Substitutions in a minibinder against a calponin-homology domain

The binder covers a largely helical surface of a calponin-homology (CH) domain-containing protein from Spirurina, where leucine, valine and alanine side chains lie between exposed arginines. It is a 90-residue minibinder that meets this surface with two helices. All structures and binding outcomes here are computational predictions, not experimental measurements.

Target sequence, possibly one domain of the protein: MQFDKDPSTFETAQDVADALKDGTRLCVLMNRLLDKTNALPYNAKPKMPFHKMENISNFLDAIKSYGVPEISCFQTVDLYENKQCYKVIECLRALAAVV

Starting binder: MSEEEEEEELERLVRILFRKFKEGFANLEKAEAKLLRAMRDEDASEEEREEAEEAYDRAAIRALRTIVIIVDKFERFERRRRRRRKKRRR

The predicted pose of the binder on its target:
């Protein structure tokens, strides 16, 4: 998997949200929690919006099953709509609390 | 390195990297608590509130950046495993 920017150069939360936007990194992260029993399927090189949205949806379903309350989860559009990165942050914080 | 040893190394890496994941968001939670206190303090100056906002933003960036770094390390580890397995097939 190849990334466009070195993570050490990210200067805003939006820069990081852009790097998470296609859902691949979130799925890879979650897949390591599920590695031994249930691998999370995802599109590793999503070209179309629906591939990216499916990756994000699969991630969200997996974390809910793992124990993140649904009210803590962001909606798929929150990640695509450039102004709600704090909802993504809140969701990831909730995930960190249960792992 | 045997396949069993590679799997044990991966499991250690996973534990270390998820510990860093948890630490990053614990630090963010502390920064958020400080920000909320500054916003509730009617005597705080605008500069004090701005500084707390900036500290929160820096903590958020660090926590999110850690996710990207973790994933990159998993992918690099998997690429090295694939190369080792190809060499052993000879």

Each candidate makes substitutions in the running best, initially the starting binder, and is compared with it. These are carried forward only when the candidate becomes the new running best.

1. V68D with E78V is expected to give a much weaker binder, and the model cannot place it reliably. In helix 2, Val68 rests against target Pro7 and Arg25, while Glu78 grazes target Arg32. Aspartate may be costly to bury in valine's place, although both substitutions could contribute.

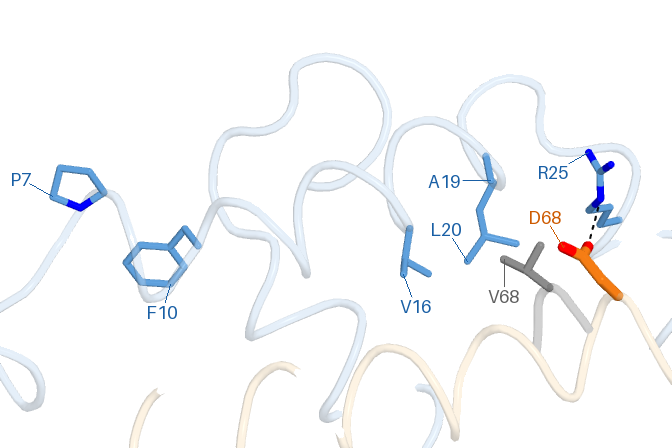
V68D near target Pro7, Val16, Leu20 and Arg25, with the old side chain gray, the new one orange and target residues blue. Here and below, any dashes link polar atoms that lie close in one sampled model; the description keeps to bonds found in a majority of the models.

2. Y56V and L64K are strongly disfavored by the calculation, leaving no dependable bound structure. Binder Tyr56 only brushes target Tyr86 and Ile89, but Leu64 sits among target Ala13, Val16 and Ile89. Putting a charge into that nonpolar patch is the likelier problem.

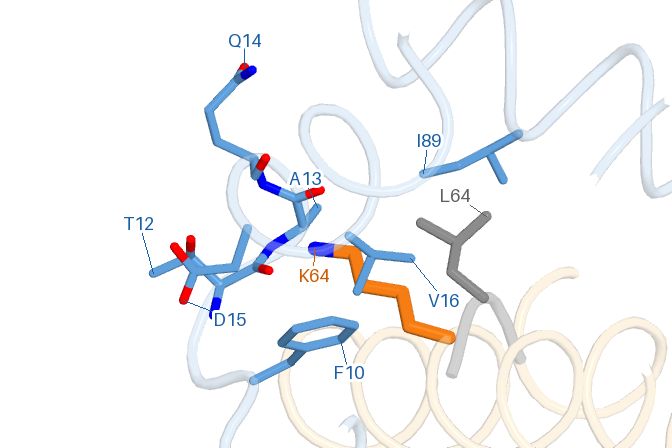
L64K, laid onto the earlier design's pose, with target Ala13, Val16 and Ile89.

3. F18Y with Y56F is predicted to be harmful. In helix 1, Phe18 lies against target Leu29, Arg32 and Leu33. Tyrosine hydrogen-bonds to the Leu33 backbone and reaches target Val99, but gives up Leu29 and Arg32. Binder Phe56 leans on target Tyr86. The new bond may not repay the rearranged packing.

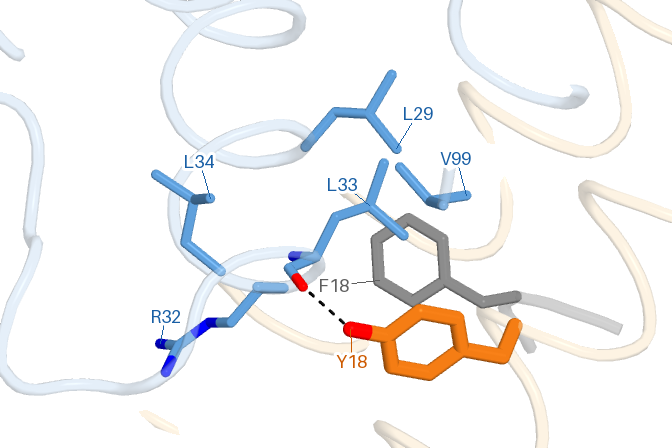
F18Y beside target Leu29, Arg32, Leu33 and Val99.

4. E53Q plus D72E is favored by the calculation and becomes the running best. Binder position 53 has no lasting target contact before or after, and Glu72 loses the faint touch that Asp72 had with target Arg25. Binder Phe21 and Ile67 also lose contact with target Leu29. These changes do not explain the gain.

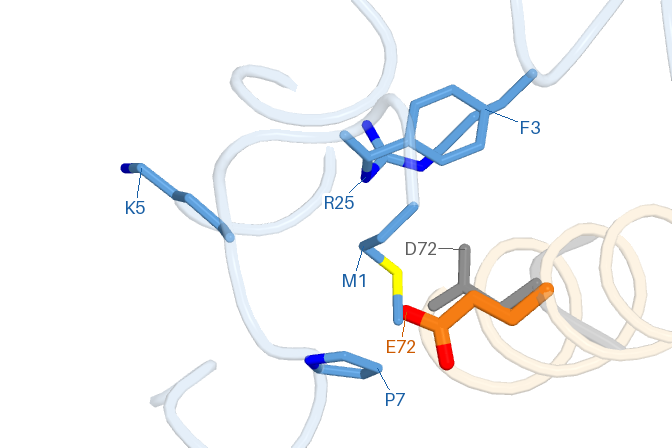
D72E with target Phe3, Lys5, Pro7 and Arg25.

5. L28G, A60G and E78F are expected to make a far weaker binder. Phe78 still meets target Arg32 but cannot keep the salt bridge that Glu78 forms in the running best. Binder positions 28 and 60 only skim the target, before and after. Glycine tends to destabilize helices, so one in each may compound the loss.

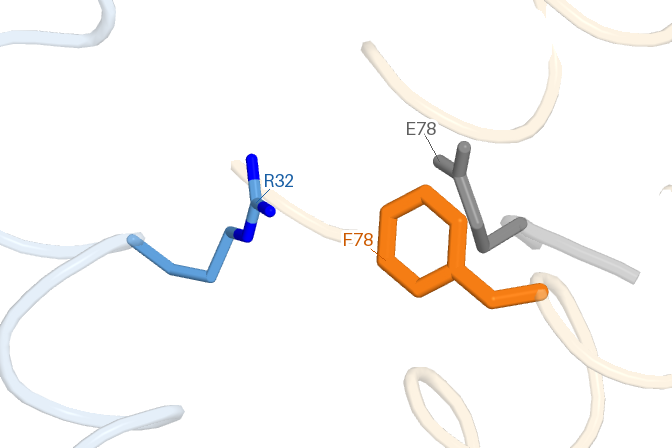
E78F next to target Arg32.

6. L64F together with E72D is predicted to be very harmful. Binder Phe64 keeps target Val16 and Ile89, leaves Ala13, and adds Leu20, Val88 and Leu92, while binder Asp72 just reaches target Phe3. Wider contact need not mean a better fit, and the ring may be too bulky here.

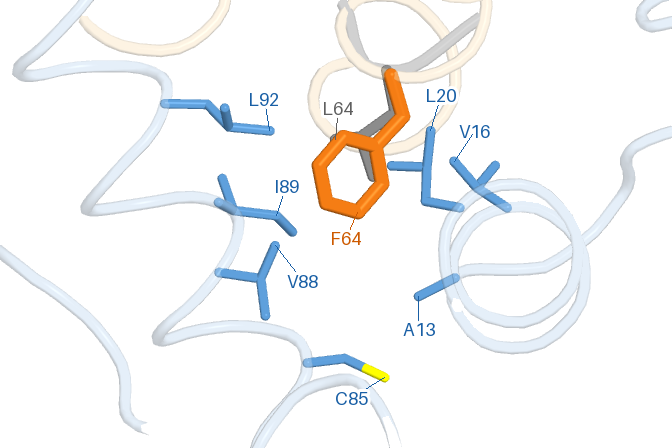
L64F among target Ala13, Val16, Leu20, Val88, Ile89 and Leu92.

7. The calculation disfavors E29K with E32K, both in helix 1. Binder Glu32 is uncomfortably near target Glu90 but forms a salt bridge with target Arg93. Lys32 pairs with Glu90 instead, and binder Lys29 brings a positive charge up to Arg93, which glutamate only grazed. Turning the charges around Arg93 from attractive to repulsive plausibly outweighs the new bridge.

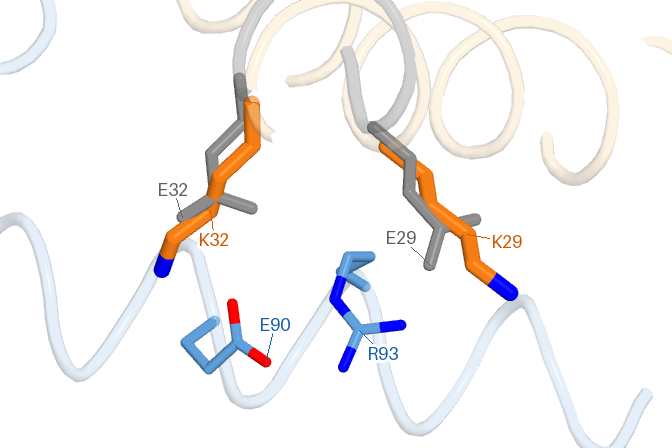
E32K and E29K facing target Glu90 and Arg93.

8. F18V, V71I and E75T are heavily disfavored, and the predicted binding arrangement becomes uncertain. Valine removes the binder's ring from target Leu29, Arg32 and Leu33. Isoleucine adds bulk where binder Val71 meets target Arg25, Val28 and Leu29, whereas Glu75 had only brushed Val28. A cavity, crowding or both could be responsible.

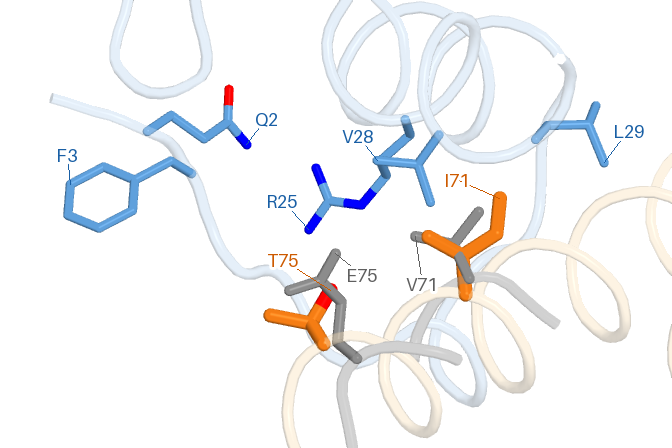
V71I and E75T near target Phe3, Arg25, Val28 and Leu29.

9. With K22I, R65K and E72G, the candidate is expected to be a weaker binder. Binder Lys22 hydrogen-bonds to the backbone of target Ala96 and Val99, while isoleucine keeps only nonpolar contact with Val99. Binder Lys65 gains a backbone bond to target Phe10, and Gly72 lightly touches target Phe3. The lost bonds and a helix-weakening glycine may outweigh these additions.

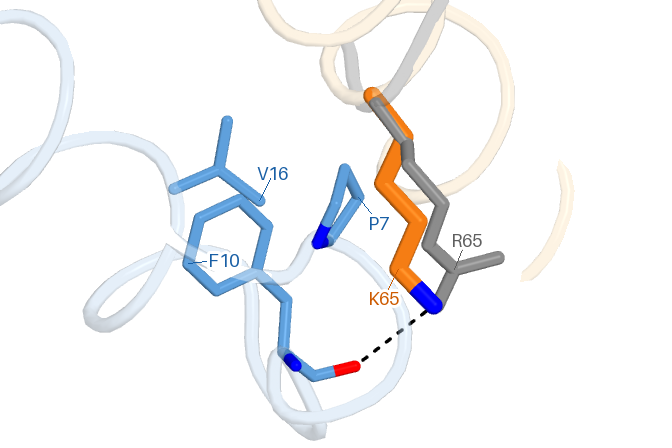
R65K beside target Pro7, Phe10 and Val16.

10. K22L, I67L and F74L are predicted to do severe harm, and no trustworthy complex emerges. Leucine cannot make the side-chain hydrogen bonds of binder Lys22. It also reshapes Ile67, which meets target Leu92, and replaces the Phe74 ring lying against target Arg32. Their separate effects cannot be told apart.

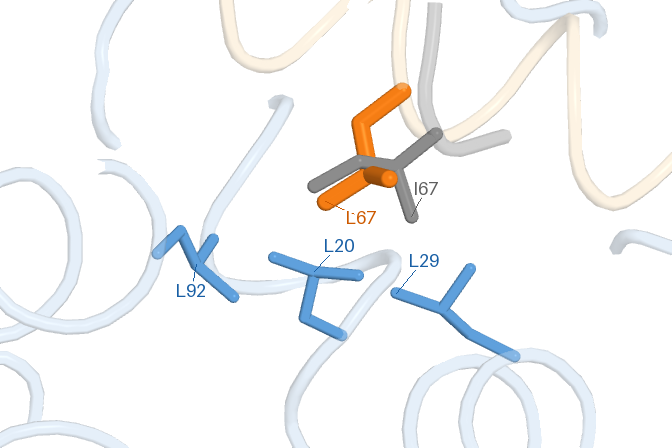
I67L with target Leu20, Leu29 and Leu92.

11. F25W with I67R is expected to be a much weaker binder, with no well-defined placement. Binder Phe25 fits against target Leu92, Arg93 and Ala96, and Ile67 shares Leu92. A larger ring and a long, charged side chain probably both suit this nonpolar spot poorly.

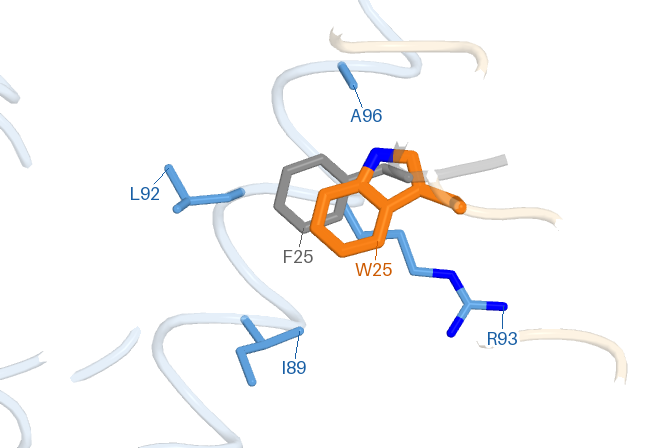
F25W against target Ile89, Leu92, Arg93 and Ala96.

12. F21I, E29D and V71A are disfavored by the calculation. Binder Phe21 covers target Leu95, Ala96 and Val99, but isoleucine abandons these for Leu29. Binder Ala71 keeps target Arg25 while losing Val28 and Leu29, and Asp29 gains a salt bridge with target Arg93. The bridge apparently cannot make up for the thinner packing.

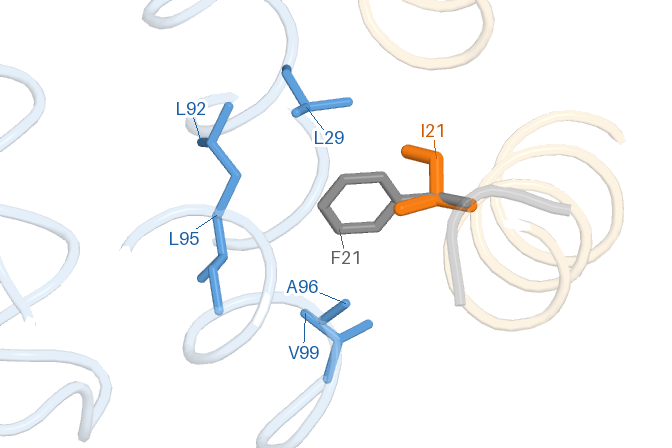
F21I near target Leu29, Leu95, Ala96 and Val99.

13. V14T with V71A is expected to be a stronger binder and becomes the running best. In helix 1, Val14 only grazes target Arg32, whereas threonine's hydroxyl hydrogen-bonds to it, although the salt bridge from binder Glu78 disappears. Ala71 retains target Arg25 and Val28. Alanine is evidently acceptable here, which points suspicion at F21I or E29D in the previous candidate.

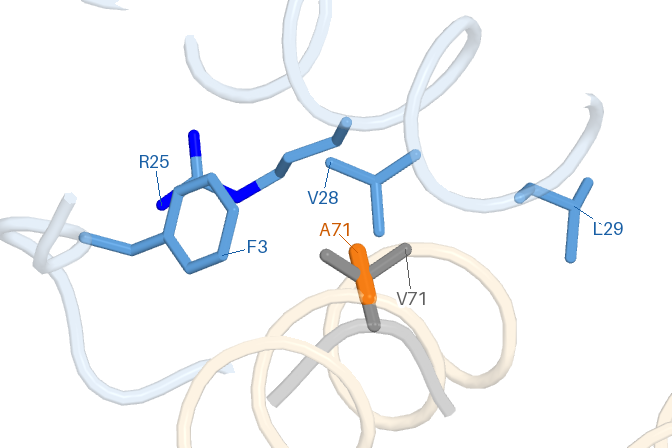
V71A with target Phe3, Arg25, Val28 and Leu29.

14. I61V and I70A are predicted to be helpful, giving a new running best. Binder Val61 keeps target Thr12 but releases Ala13. Binder Ala70 largely withdraws from target Leu29, and Ile67 regains contact there. Trimming these side chains may let helix 2 settle more comfortably.

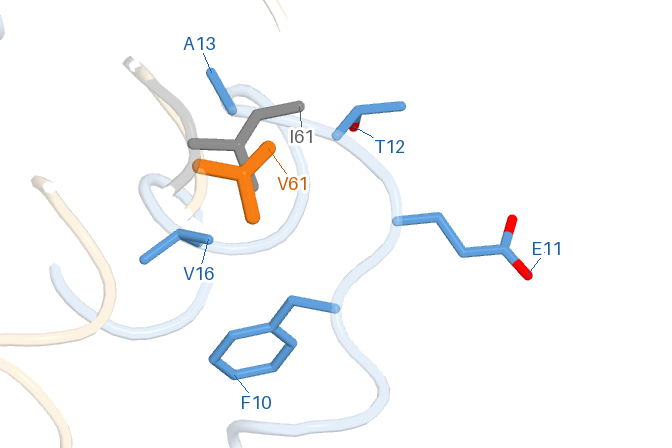
I61V near target Glu11, Thr12 and Ala13.

15. E72Q with F74Y is predicted to be harmless but no improvement, so the running best stands. Unlike Glu72, binder Gln72 engages the target, hydrogen-bonding to the backbone of Phe3 and Lys5. Binder Tyr74 meets target Val28 and Arg32 just as phenylalanine did. The new bonds may merely replace bonds to water.

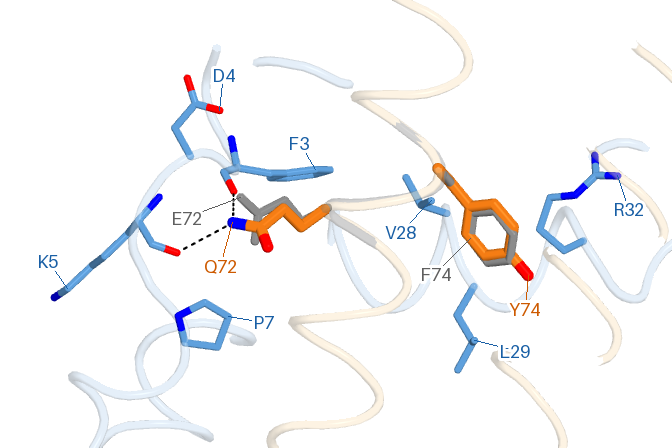
E72Q and F74Y with target Phe3, Lys5, Val28 and Arg32.

16. E29Q and L64N are strongly disfavored by the calculation. Binder Gln29 lies more fully against target Arg93, but Asn64 holds only target Val16, losing Ala13 and Ile89. A short polar side chain probably underfills this hydrophobic patch.

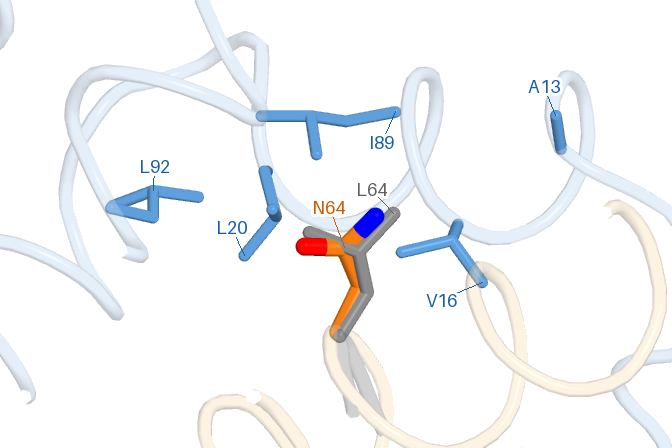
L64N among target Ala13, Val16, Leu20 and Ile89.

17. The calculation favors E32Q, R65L and E72D, and this candidate becomes the running best. Binder Leu65 trades arginine's contact with target Pro7 for nonpolar packing against Phe10 and Val16. Asp72 forms a salt bridge with target Arg25 that Glu72 lacked, while binder position 32 has no persistent contact either way. The packing and the bridge could both help, despite a new approach between the positive charges of binder Arg81 and target Lys36.

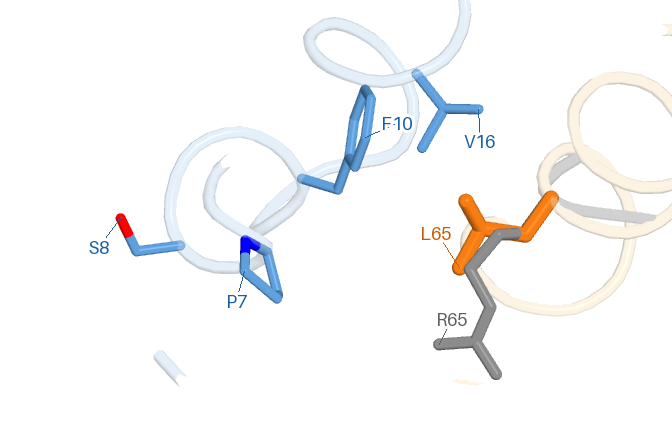
R65L beside target Pro7, Phe10 and Val16.

18. L10F with E29H leaves predicted binding about unchanged and is not kept. Old and new side chains alike meet target Arg32 from binder position 10 and target Arg93 from position 29. The rings seem to add little against these flexible arginines.

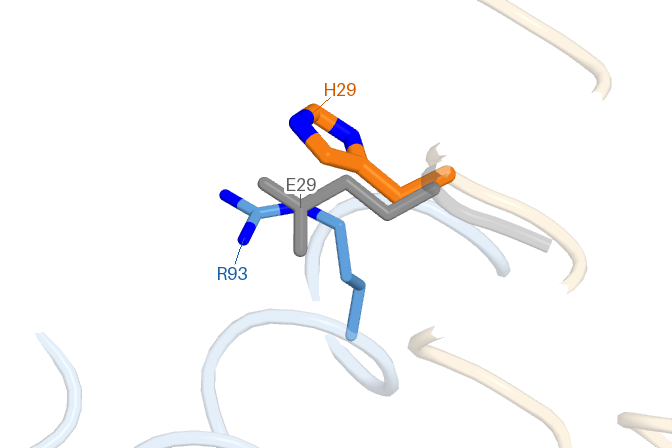
E29H next to target Arg93.

19. K22W and D72E are expected to produce a far weaker binder. Binder Trp22 only skims target Ala96, losing lysine's bonds to the Ala96 and Val99 backbone, and Glu72 loses the bridge to target Arg25. Since earlier running bests carried Glu72, tryptophan is the likelier main cause.

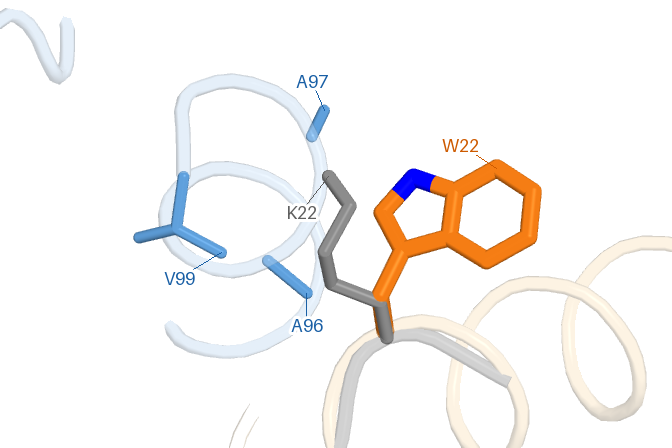
K22W near target Ala96, Ala97 and Val99.

The best design overall is candidate 17, which is expected to be a much stronger binder than the start and has a confidently modelled interface. It carries V14T, E32Q, E53Q, I61V, R65L, I70A and V71A, with position 72 back at aspartate.

Final binder: MSEEEEEEELERLTRILFRKFKEGFANLEKAQAKLLRAMRDEDASEEEREEAQEAYDRAAVRALLTIVIAADKFERFERRRRRRRKKRRR

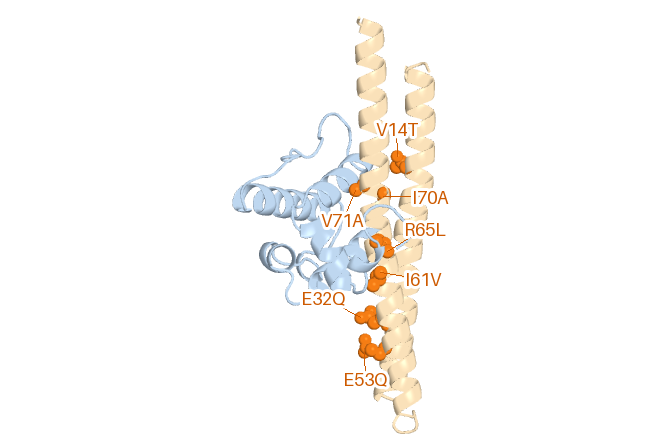
The final complex, with the target pale blue, the binder pale orange and side chains that differ from the start as orange spheres.

The predictions favor a close-fitting hydrophobic center, though every candidate combines substitutions, so each position's role is an inference. On binder helix 1, they favor keeping Phe18 against target Leu29 and Leu33, Phe21 over Leu95, Ala96 and Val99, and Phe25 against Leu92 and Arg93. On helix 2, they favor aliphatic side chains: Leu64 among target Ala13, Val16 and Ile89, Leu65 against Phe10 and Val16, Ile67 against Leu29 and Leu92, and Val68 against Leu20 and Arg25. Smaller residues suit binder positions 61, 70 and 71, and position 74 accepts phenylalanine or tyrosine beside target Arg32.

Around this center, the favored design uses binder Lys22 to hydrogen-bond to the target backbone at Ala96 and Val99, Thr14 to bond to target Arg32, and Asp72 and Glu7 to pair with target Arg25 and Lys36, respectively. The predictions argue against charged or polar replacements in the center, resizing Leu64 or the helix 1 phenylalanines, hydrophobic replacements for Lys22, glycine in the helices, and positive charge facing target Arg93.